Side-chain recognition between an antibody Fv and a rhodanese-like protein

The target was a rhodanese-like domain-containing protein from Lachnospiraceae, and the sequence used may represent a single domain of it.

Target sequence: MRFETISANELDFYINNNNYLIVDLREEEDYVKSHITGAIYMDYDLIESNSIELPSNKIIILYCDRGGLSLMAAKKMSVMGYRTISVVGGFNSYHGKNLT

Starting Fv: VH: DVQLQESGPSLVKPSQTLSLTCSVTGDSVTRGLWSWIRKFPGNRLEYMGYVRSGGETYYNPSLKSRISITRDTSKNQYYLDLNSVTTEDTATYYCANSGKGYWGQGTLVTVSA VL: DIVLTQSPATLSVTPGNSVSLSCRASQSIDDFLHWYQQKSHESPRLLIKYASTRVSGIPSRFSGSGSGTDFTLSINSVETEDFGMYFCQQLDDEPFTFGGGTKLEIK

In silico complex, binder last:
Amino acid sequence: MRFETISANELDFYINNNNYLIVDLREEEDYVKSHITGAIYMDYDLIESNSIELPSNKIIILYCDRGGLSLMAAKKMSVMGYRTISVVGGFNSYHGKNLT
Amino acid sequence: DVQLQESGPSLVKPSQTLSLTCSVTGDSVTRGLWSWIRKFPGNRLEYMGYVRSGGETYYNPSLKSRISITRDTSKNQYYLDLNSVTTEDTATYYCANSGKGYWGQGTLVTVSA
Amino acid sequence: DIVLTQSPATLSVTPGNSVSLSCRASQSIDDFLHWYQQKSHESPRLLIKYASTRVSGIPSRFSGSGSGTDFTLSINSVETEDFGMYFCQQLDDEPFTFGGGTKLEIK
Repeated sequence: MRFETISANELDFYINNNNYLIVDLREEEDYVKSHITGAIYMDYDLIESNSIELPSNKIIILYCDRGGLSLMAAKKMSVMGYRTISVVGGFNSYHGKNLT
Repeated sequence: DVQLQESGPSLVKPSQTLSLTCSVTGDSVTRGLWSWIRKFPGNRLEYMGYVRSGGETYYNPSLKSRISITRDTSKNQYYLDLNSVTTEDTATYYCANSGKGYWGQGTLVTVSA
Repeated sequence: DIVLTQSPATLSVTPGNSVSLSCRASQSIDDFLHWYQQKSHESPRLLIKYASTRVSGIPSRFSGSGSGTDFTLSINSVETEDFGMYFCQQLDDEPFTFGGGTKLEIK
């Protein structure tokens, strides 16, 4: 499988791990209000335009609101050569305390 | 501009290992999806496998573990080894970046006694 | 393996006319389909990525459409340099298989 999925319950295992980069694909205003600790914002349209400049030495964990957009993103980014993980259920299913 | 160039022998004897090099300029083999693809007589294309970011590989099961794809990031090259070749492995071999759709010019390899 | 069936195998056309080439997948591949042109003695050239996105530098007479299982490459007003082989490739699941090709030739 060229990409993977995890549940939102598993996200806390990846926070503060330098081998992973967490990417928030929601709207920028939602990201600014609250996001997973350590996540960076990325506009989904960068994937469609093939304009992504993310570290190639990290595994990219992607989330959106509910997981649909991030699944498509993980699949497309894997074709670009990234190792990717999509969060099933997205931000809406995250109930942990690692929020900024 | 990205350029890919295949190099290696054009003639290989049955049972030997076919070894090819892809030299890449204009992009880094440390990122992207770096593939080997071959075209048989009769215009049939076969996807052989890739190496991608982090060094992870994929090999087409049709090649029955005969295939190995490796890379040397200091030389910006990646490689194909195909073991135990037969005349059925005669094809034009291409290296390609499958995500961006860039291909090398291809190199014909003939497997013959 | 996902099988891509291209039709017709050969398409004869007079320059100036328009054509459509078909690629059908054995299962849904969403929009994960690329179209390539390969002229004699050349490497494949990417025309369309993700079913409908024309690659920079490709003439506007080339367009792609479709999603799921049925895909079409359209060439509006074929020019003499367009003759050659056309391949579709799916990138939904490994191995990233190719169609058998359509030969576009002068009528």

The site combined a helical face, bearing M72, K75, K76 and V79, with loop residues R2, G81, Y82 and R83. It offered nonpolar surface, positive charges and exposed backbone. Binder residues carry H: for the heavy chain or L: for the light chain, target residues have no prefix, and numbering is sequential along each chain. All structures and binding effects came from computation, not experiment.

The first variant was H:R31N + H:L33W. In the first heavy-chain loop, H:R31 had grazed S56, while H:L33 had rested against V79 and G81. The pair was computed to be strongly unfavorable. No reliable pose emerged. Tryptophan may have been too bulky for the leucine's space, although either swap could have been responsible.

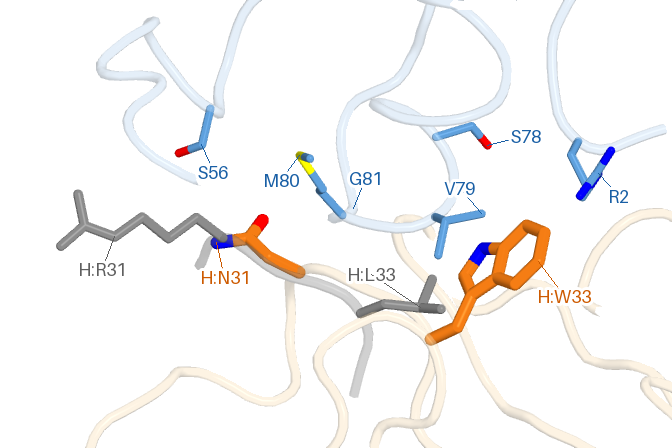
H:L33W + H:R31N near R2, S56 and S78 to G81, with old side chains in gray, new ones in orange and target residues in blue. Here and below, any dashes link polar atoms that lie close in one sampled model; the discussion ignores those that don't recur across predictions.

H:T30A + H:L33F replaced the same leucine along with a threonine that had brushed S56. This variant was a far poorer predicted binder than the start. It too could not be placed with confidence, adding to the suspicion that an aromatic ring fitted badly beside V79 and G81.

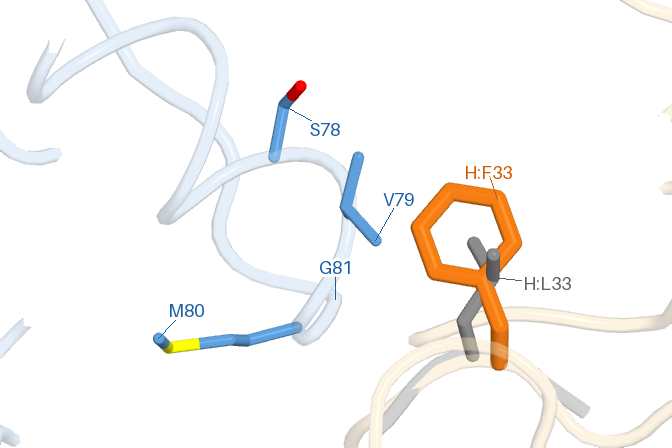
H:L33F beside S78, V79, M80 and G81.

L:V55E changed a valine in the second light-chain loop that had no persistent contact with the target. The modelled interface improved, and this became the best design so far. The glutamate made no lasting contact either. Elsewhere, L:Y50 gained packing against E48, H:L33 and H:R52 lost theirs against G81, and L:D30 lost its salt bridge to K75. These changes did not clearly explain the gain.

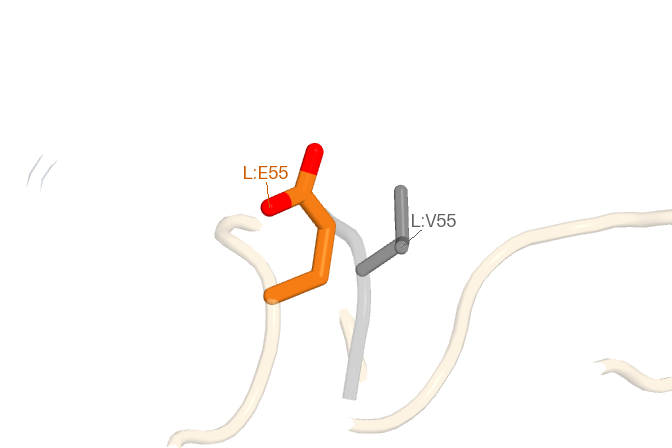
L:V55E, with no target residue near enough to be drawn.

On that background, H:L33A shortened the leucine that still lay against V79. The variant was predicted to bind more weakly. Alanine only skimmed V79, M80 and G81, and the pose shifted, suggesting that a methyl group was too short to seat the loop.

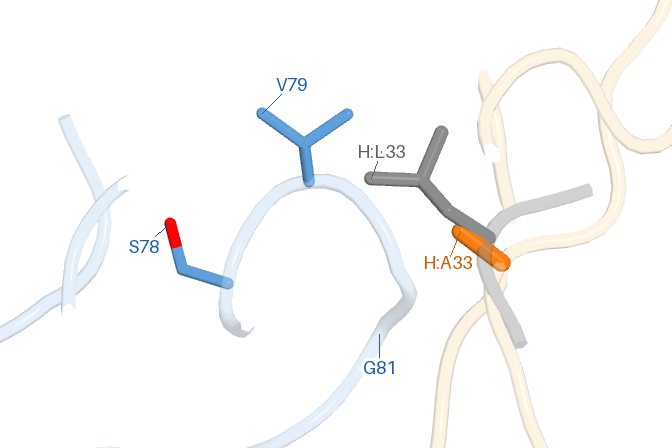
H:L33A beside S78, V79 and G81.

H:L33V substituted a smaller branched side chain at the same V79 contact. It underperformed badly in silico. The valine packed against M1 instead, and L:D30 came away from M72. Since valine fared worse than alanine, size alone was an unlikely explanation. Leucine's reach, with its branch farther from the backbone, probably suited this position.

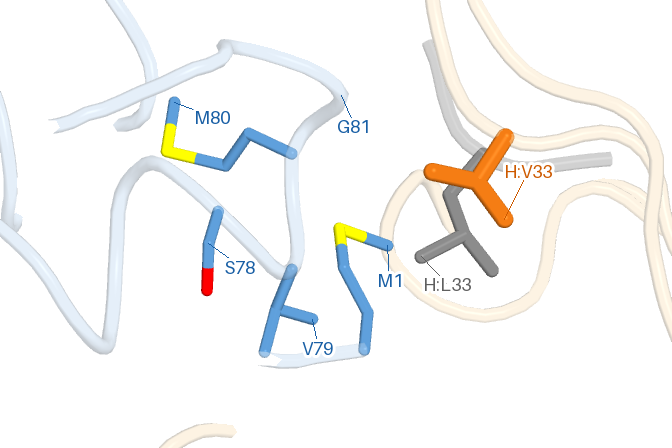
H:L33V with M1 and S78 to G81.

H:Y50I + L:F32V removed two aromatic rings. H:Y50 had only glancing contact with R2, whereas L:F32 had lain across M72, K75 and K76. The modelled interface deteriorated sharply, and no dependable pose was found. A phenyl ring can cover methionine and the hydrocarbon stems of lysines as valine cannot, so its loss was a plausible cause, though it was not tested alone.

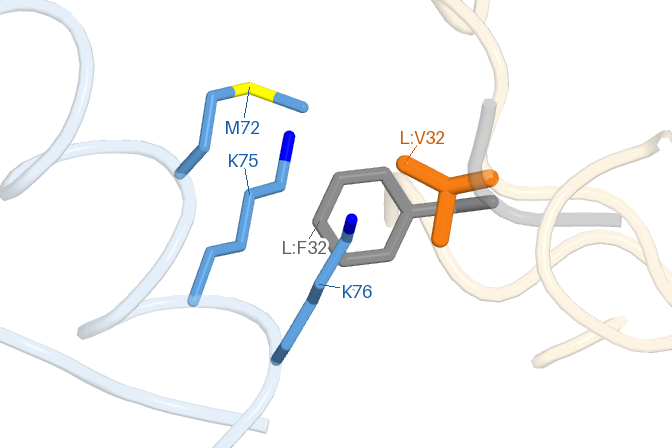
L:F32V, laid onto the earlier design's pose, beside M72, K75 and K76.

Next came H:S53M + L:T53R, in the second loop of each chain. The serine had hydrogen-bonded to the G81 backbone, and the threonine had scarcely reached E48. Predicted to bind more tightly, this variant became the best design so far. H:M53 packed against S56, G81 and Y82, with a hydrogen bond from its own backbone to that of G81. L:R53 lay along E48 and S49 and formed salt bridges with D45 and E48, while H:L33 and H:R52 regained their packing on G81. Added nonpolar contact and complementary charge could both have contributed.

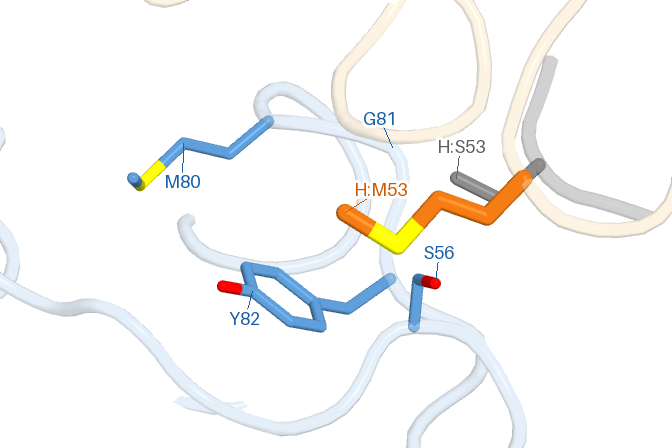
H:S53M among S56, M80, G81 and Y82.

H:R31P + H:Y50L altered two marginal contacts, those of the arginine with E53 and S56 and of the tyrosine with R2. The result was a poorer predicted binder. Proline packed against S56, G81 and Y82, and new hydrogen bonds reached the backbone of S78 and M80, but the leucine found no steady partner. H:R52 lost its bond to the R2 backbone, and both it and H:L33 stopped packing on G81. The new contacts apparently did not repay the disturbance to the old ones.

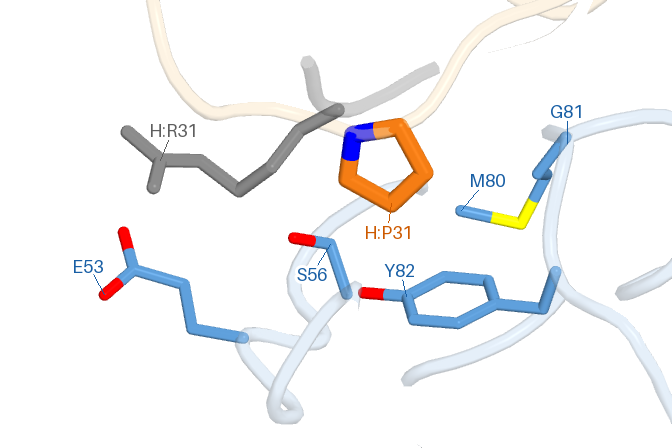
H:R31P with E53, S56, M80, G81 and Y82.

H:G54D + H:G99A gave side chains to two glycines. H:G54 had made no regular contact, while H:G99, in the third heavy-chain loop, had hydrogen-bonded through its backbone to N50. Predicted binding was essentially unchanged, and the pair was not kept. Alanine packed against V79 and M80, but aspartate hardly met R83. H:R52 lost its bonds to the R2 and Y82 backbone and sat near the like-charged R83, so gains and losses may have cancelled.

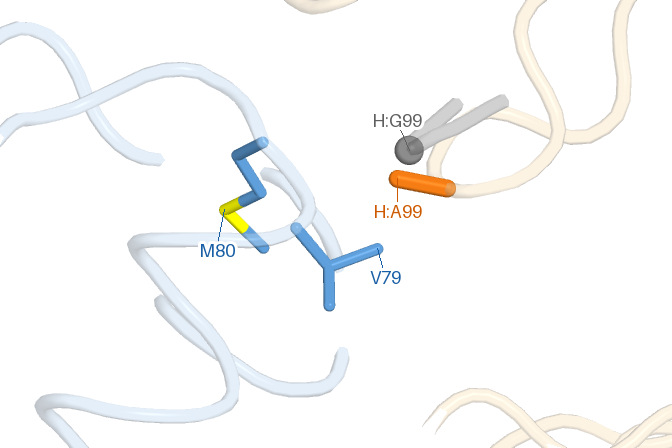
H:G99A beside V79 and M80.

L:R53I + L:D92L exchanged two charged residues for nonpolar ones. The arginine had paired with D45 and E48, and the aspartate with K75, besides bonding to R2 through its backbone. The variant performed about as well in silico as the best design so far, which stayed in place. Isoleucine still packed against E48 and leucine kept the backbone bond, though the three salt bridges were gone. Exposed ion pairs often yield little net energy because their charges must shed water, which may have applied here.

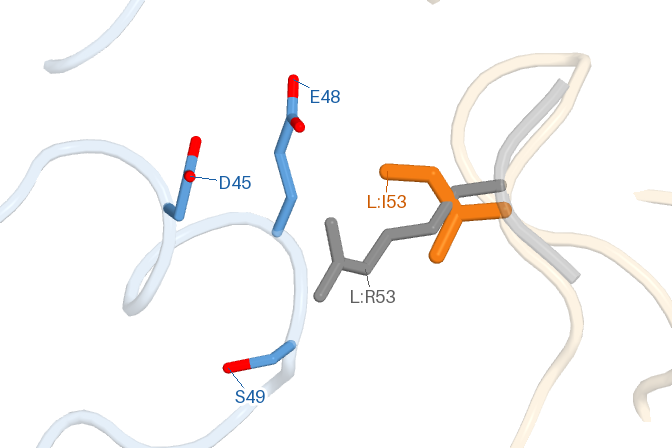
L:R53I near D45, E48 and S49.

L:Y50N replaced a tyrosine that had leaned on E48 and K76. The swap was computed to be unfavorable. Asparagine held no stable contact, the neighboring L:K49 lost its hydrogen bond to the E48 backbone, and L:R53 lost its bridge to D45. New contacts from L:D30 to K75 and from L:F32 to V79 did not compensate. The ring probably both filled space and steadied the polar contacts around it.

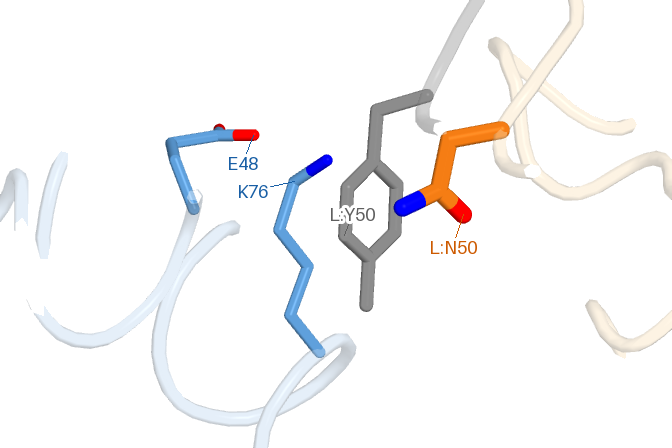
L:Y50N beside E48 and K76.

H:S98I + H:G99A changed adjacent residues in the third heavy-chain loop, a serine with no consistent contact and the glycine bonded to N50. This variant outperformed the best design so far in silico and replaced it. Isoleucine packed against V79, and alanine against V79 and M80. H:R31 also settled onto S56, while H:L33 left G81. Fuller burial of the nonpolar patch was the likely benefit. H:G99A had brought no net gain with a different partner, which pointed to the isoleucine or to the combination.

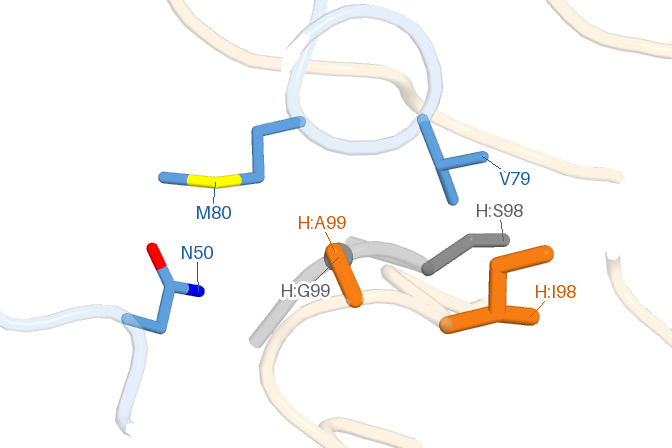
H:S98I + H:G99A near N50, V79 and M80.

H:G54D + H:T57I then changed two residues of the second heavy-chain loop, neither in steady contact with the target. The computed effect was neutral, and neither swap was carried forward. Aspartate now packed against R83, while isoleucine remained unengaged. Any benefit may have been offset as H:R31 left S56 and H:R52 lost its R2 packing and its bond to the Y82 backbone.

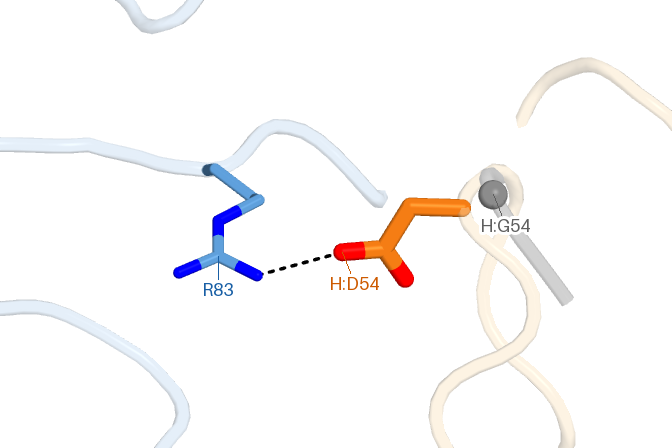
H:G54D beside R83.

L:L91S changed a leucine in the third light-chain loop that by then only brushed R2 and V79. The modelled interface deteriorated. Serine kept a faint contact with V79, but H:R52 lost both its packing and its hydrogen bond at R2, and H:R31 lost its packing on S56. The leucine may have supported the arrangement of other interface residues despite touching little of the target itself.

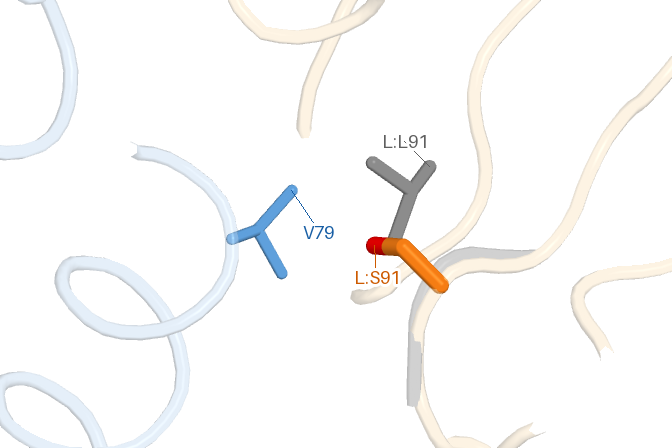
L:L91S near V79.

H:M53Y + L:R53T replaced the methionine lying against S56, G81 and Y82 and the arginine paired with D45 and E48. The variant was predicted to bind more weakly. Tyrosine packed against S56 and N57, leaving G81 and Y82, and threonine offered a hydrogen bond to E48 in place of the salt bridges. Because losing L:R53 had been tolerated in another pairing, the tyrosine's fit was a reasonable suspect, but the two effects were not separated.

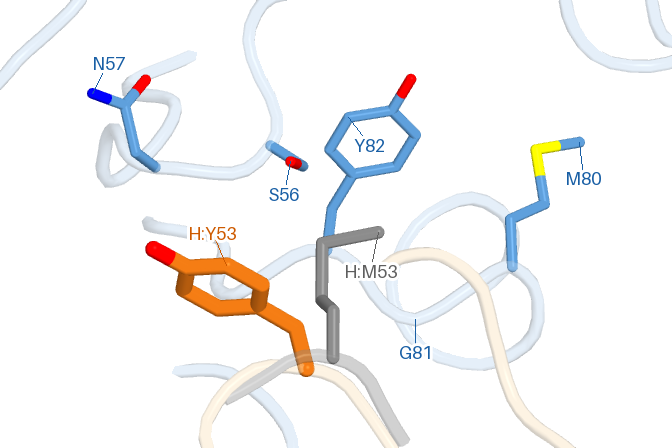
H:M53Y with S56, N57, M80, G81 and Y82.

The best design overall carried H:S53M + H:S98I + H:G99A + L:T53R + L:V55E. It was a far better predicted binder than the start, and its interface was modelled with confidence.

Final Fv: VH: DVQLQESGPSLVKPSQTLSLTCSVTGDSVTRGLWSWIRKFPGNRLEYMGYVRMGGETYYNPSLKSRISITRDTSKNQYYLDLNSVTTEDTATYYCANIAKGYWGQGTLVTVSA VL: DIVLTQSPATLSVTPGNSVSLSCRASQSIDDFLHWYQQKSHESPRLLIKYASRRESGIPSRFSGSGSGTDFTLSINSVETEDFGMYFCQQLDDEPFTFGGGTKLEIK

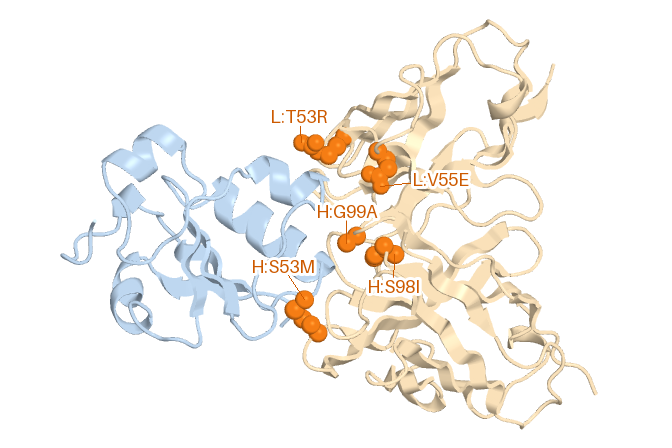
The whole final complex, with the target in pale blue, the binder in pale orange and side chains that differ from the start as orange spheres.

Taken together, the predictions favored well-fitted aliphatic side chains around V79 and M80, supplied by H:L33, H:I98 and H:A99, and a flexible methionine, H:M53, against S56, G81 and Y82. They favored aromatic rings at L:F32, across M72, K75 and K76, and at L:Y50, against E48 and K76. H:R52 bonded to the backbone of R2 and Y82, while L:D92, L:E94 and L:F96 also engaged R2. L:R53 complemented D45 and E48, although its charge and that of L:D92 could be removed together with little computed effect. L:E55 helped without a steady contact. The predictions argued against shortening H:L33 or putting small polar residues in place of L:Y50 or L:L91. Less certainly, because the evidence came from paired swaps, they also argued against replacing H:L33 or H:M53 with an aromatic residue, shrinking L:F32, or disturbing the hydrogen bonds of H:R52.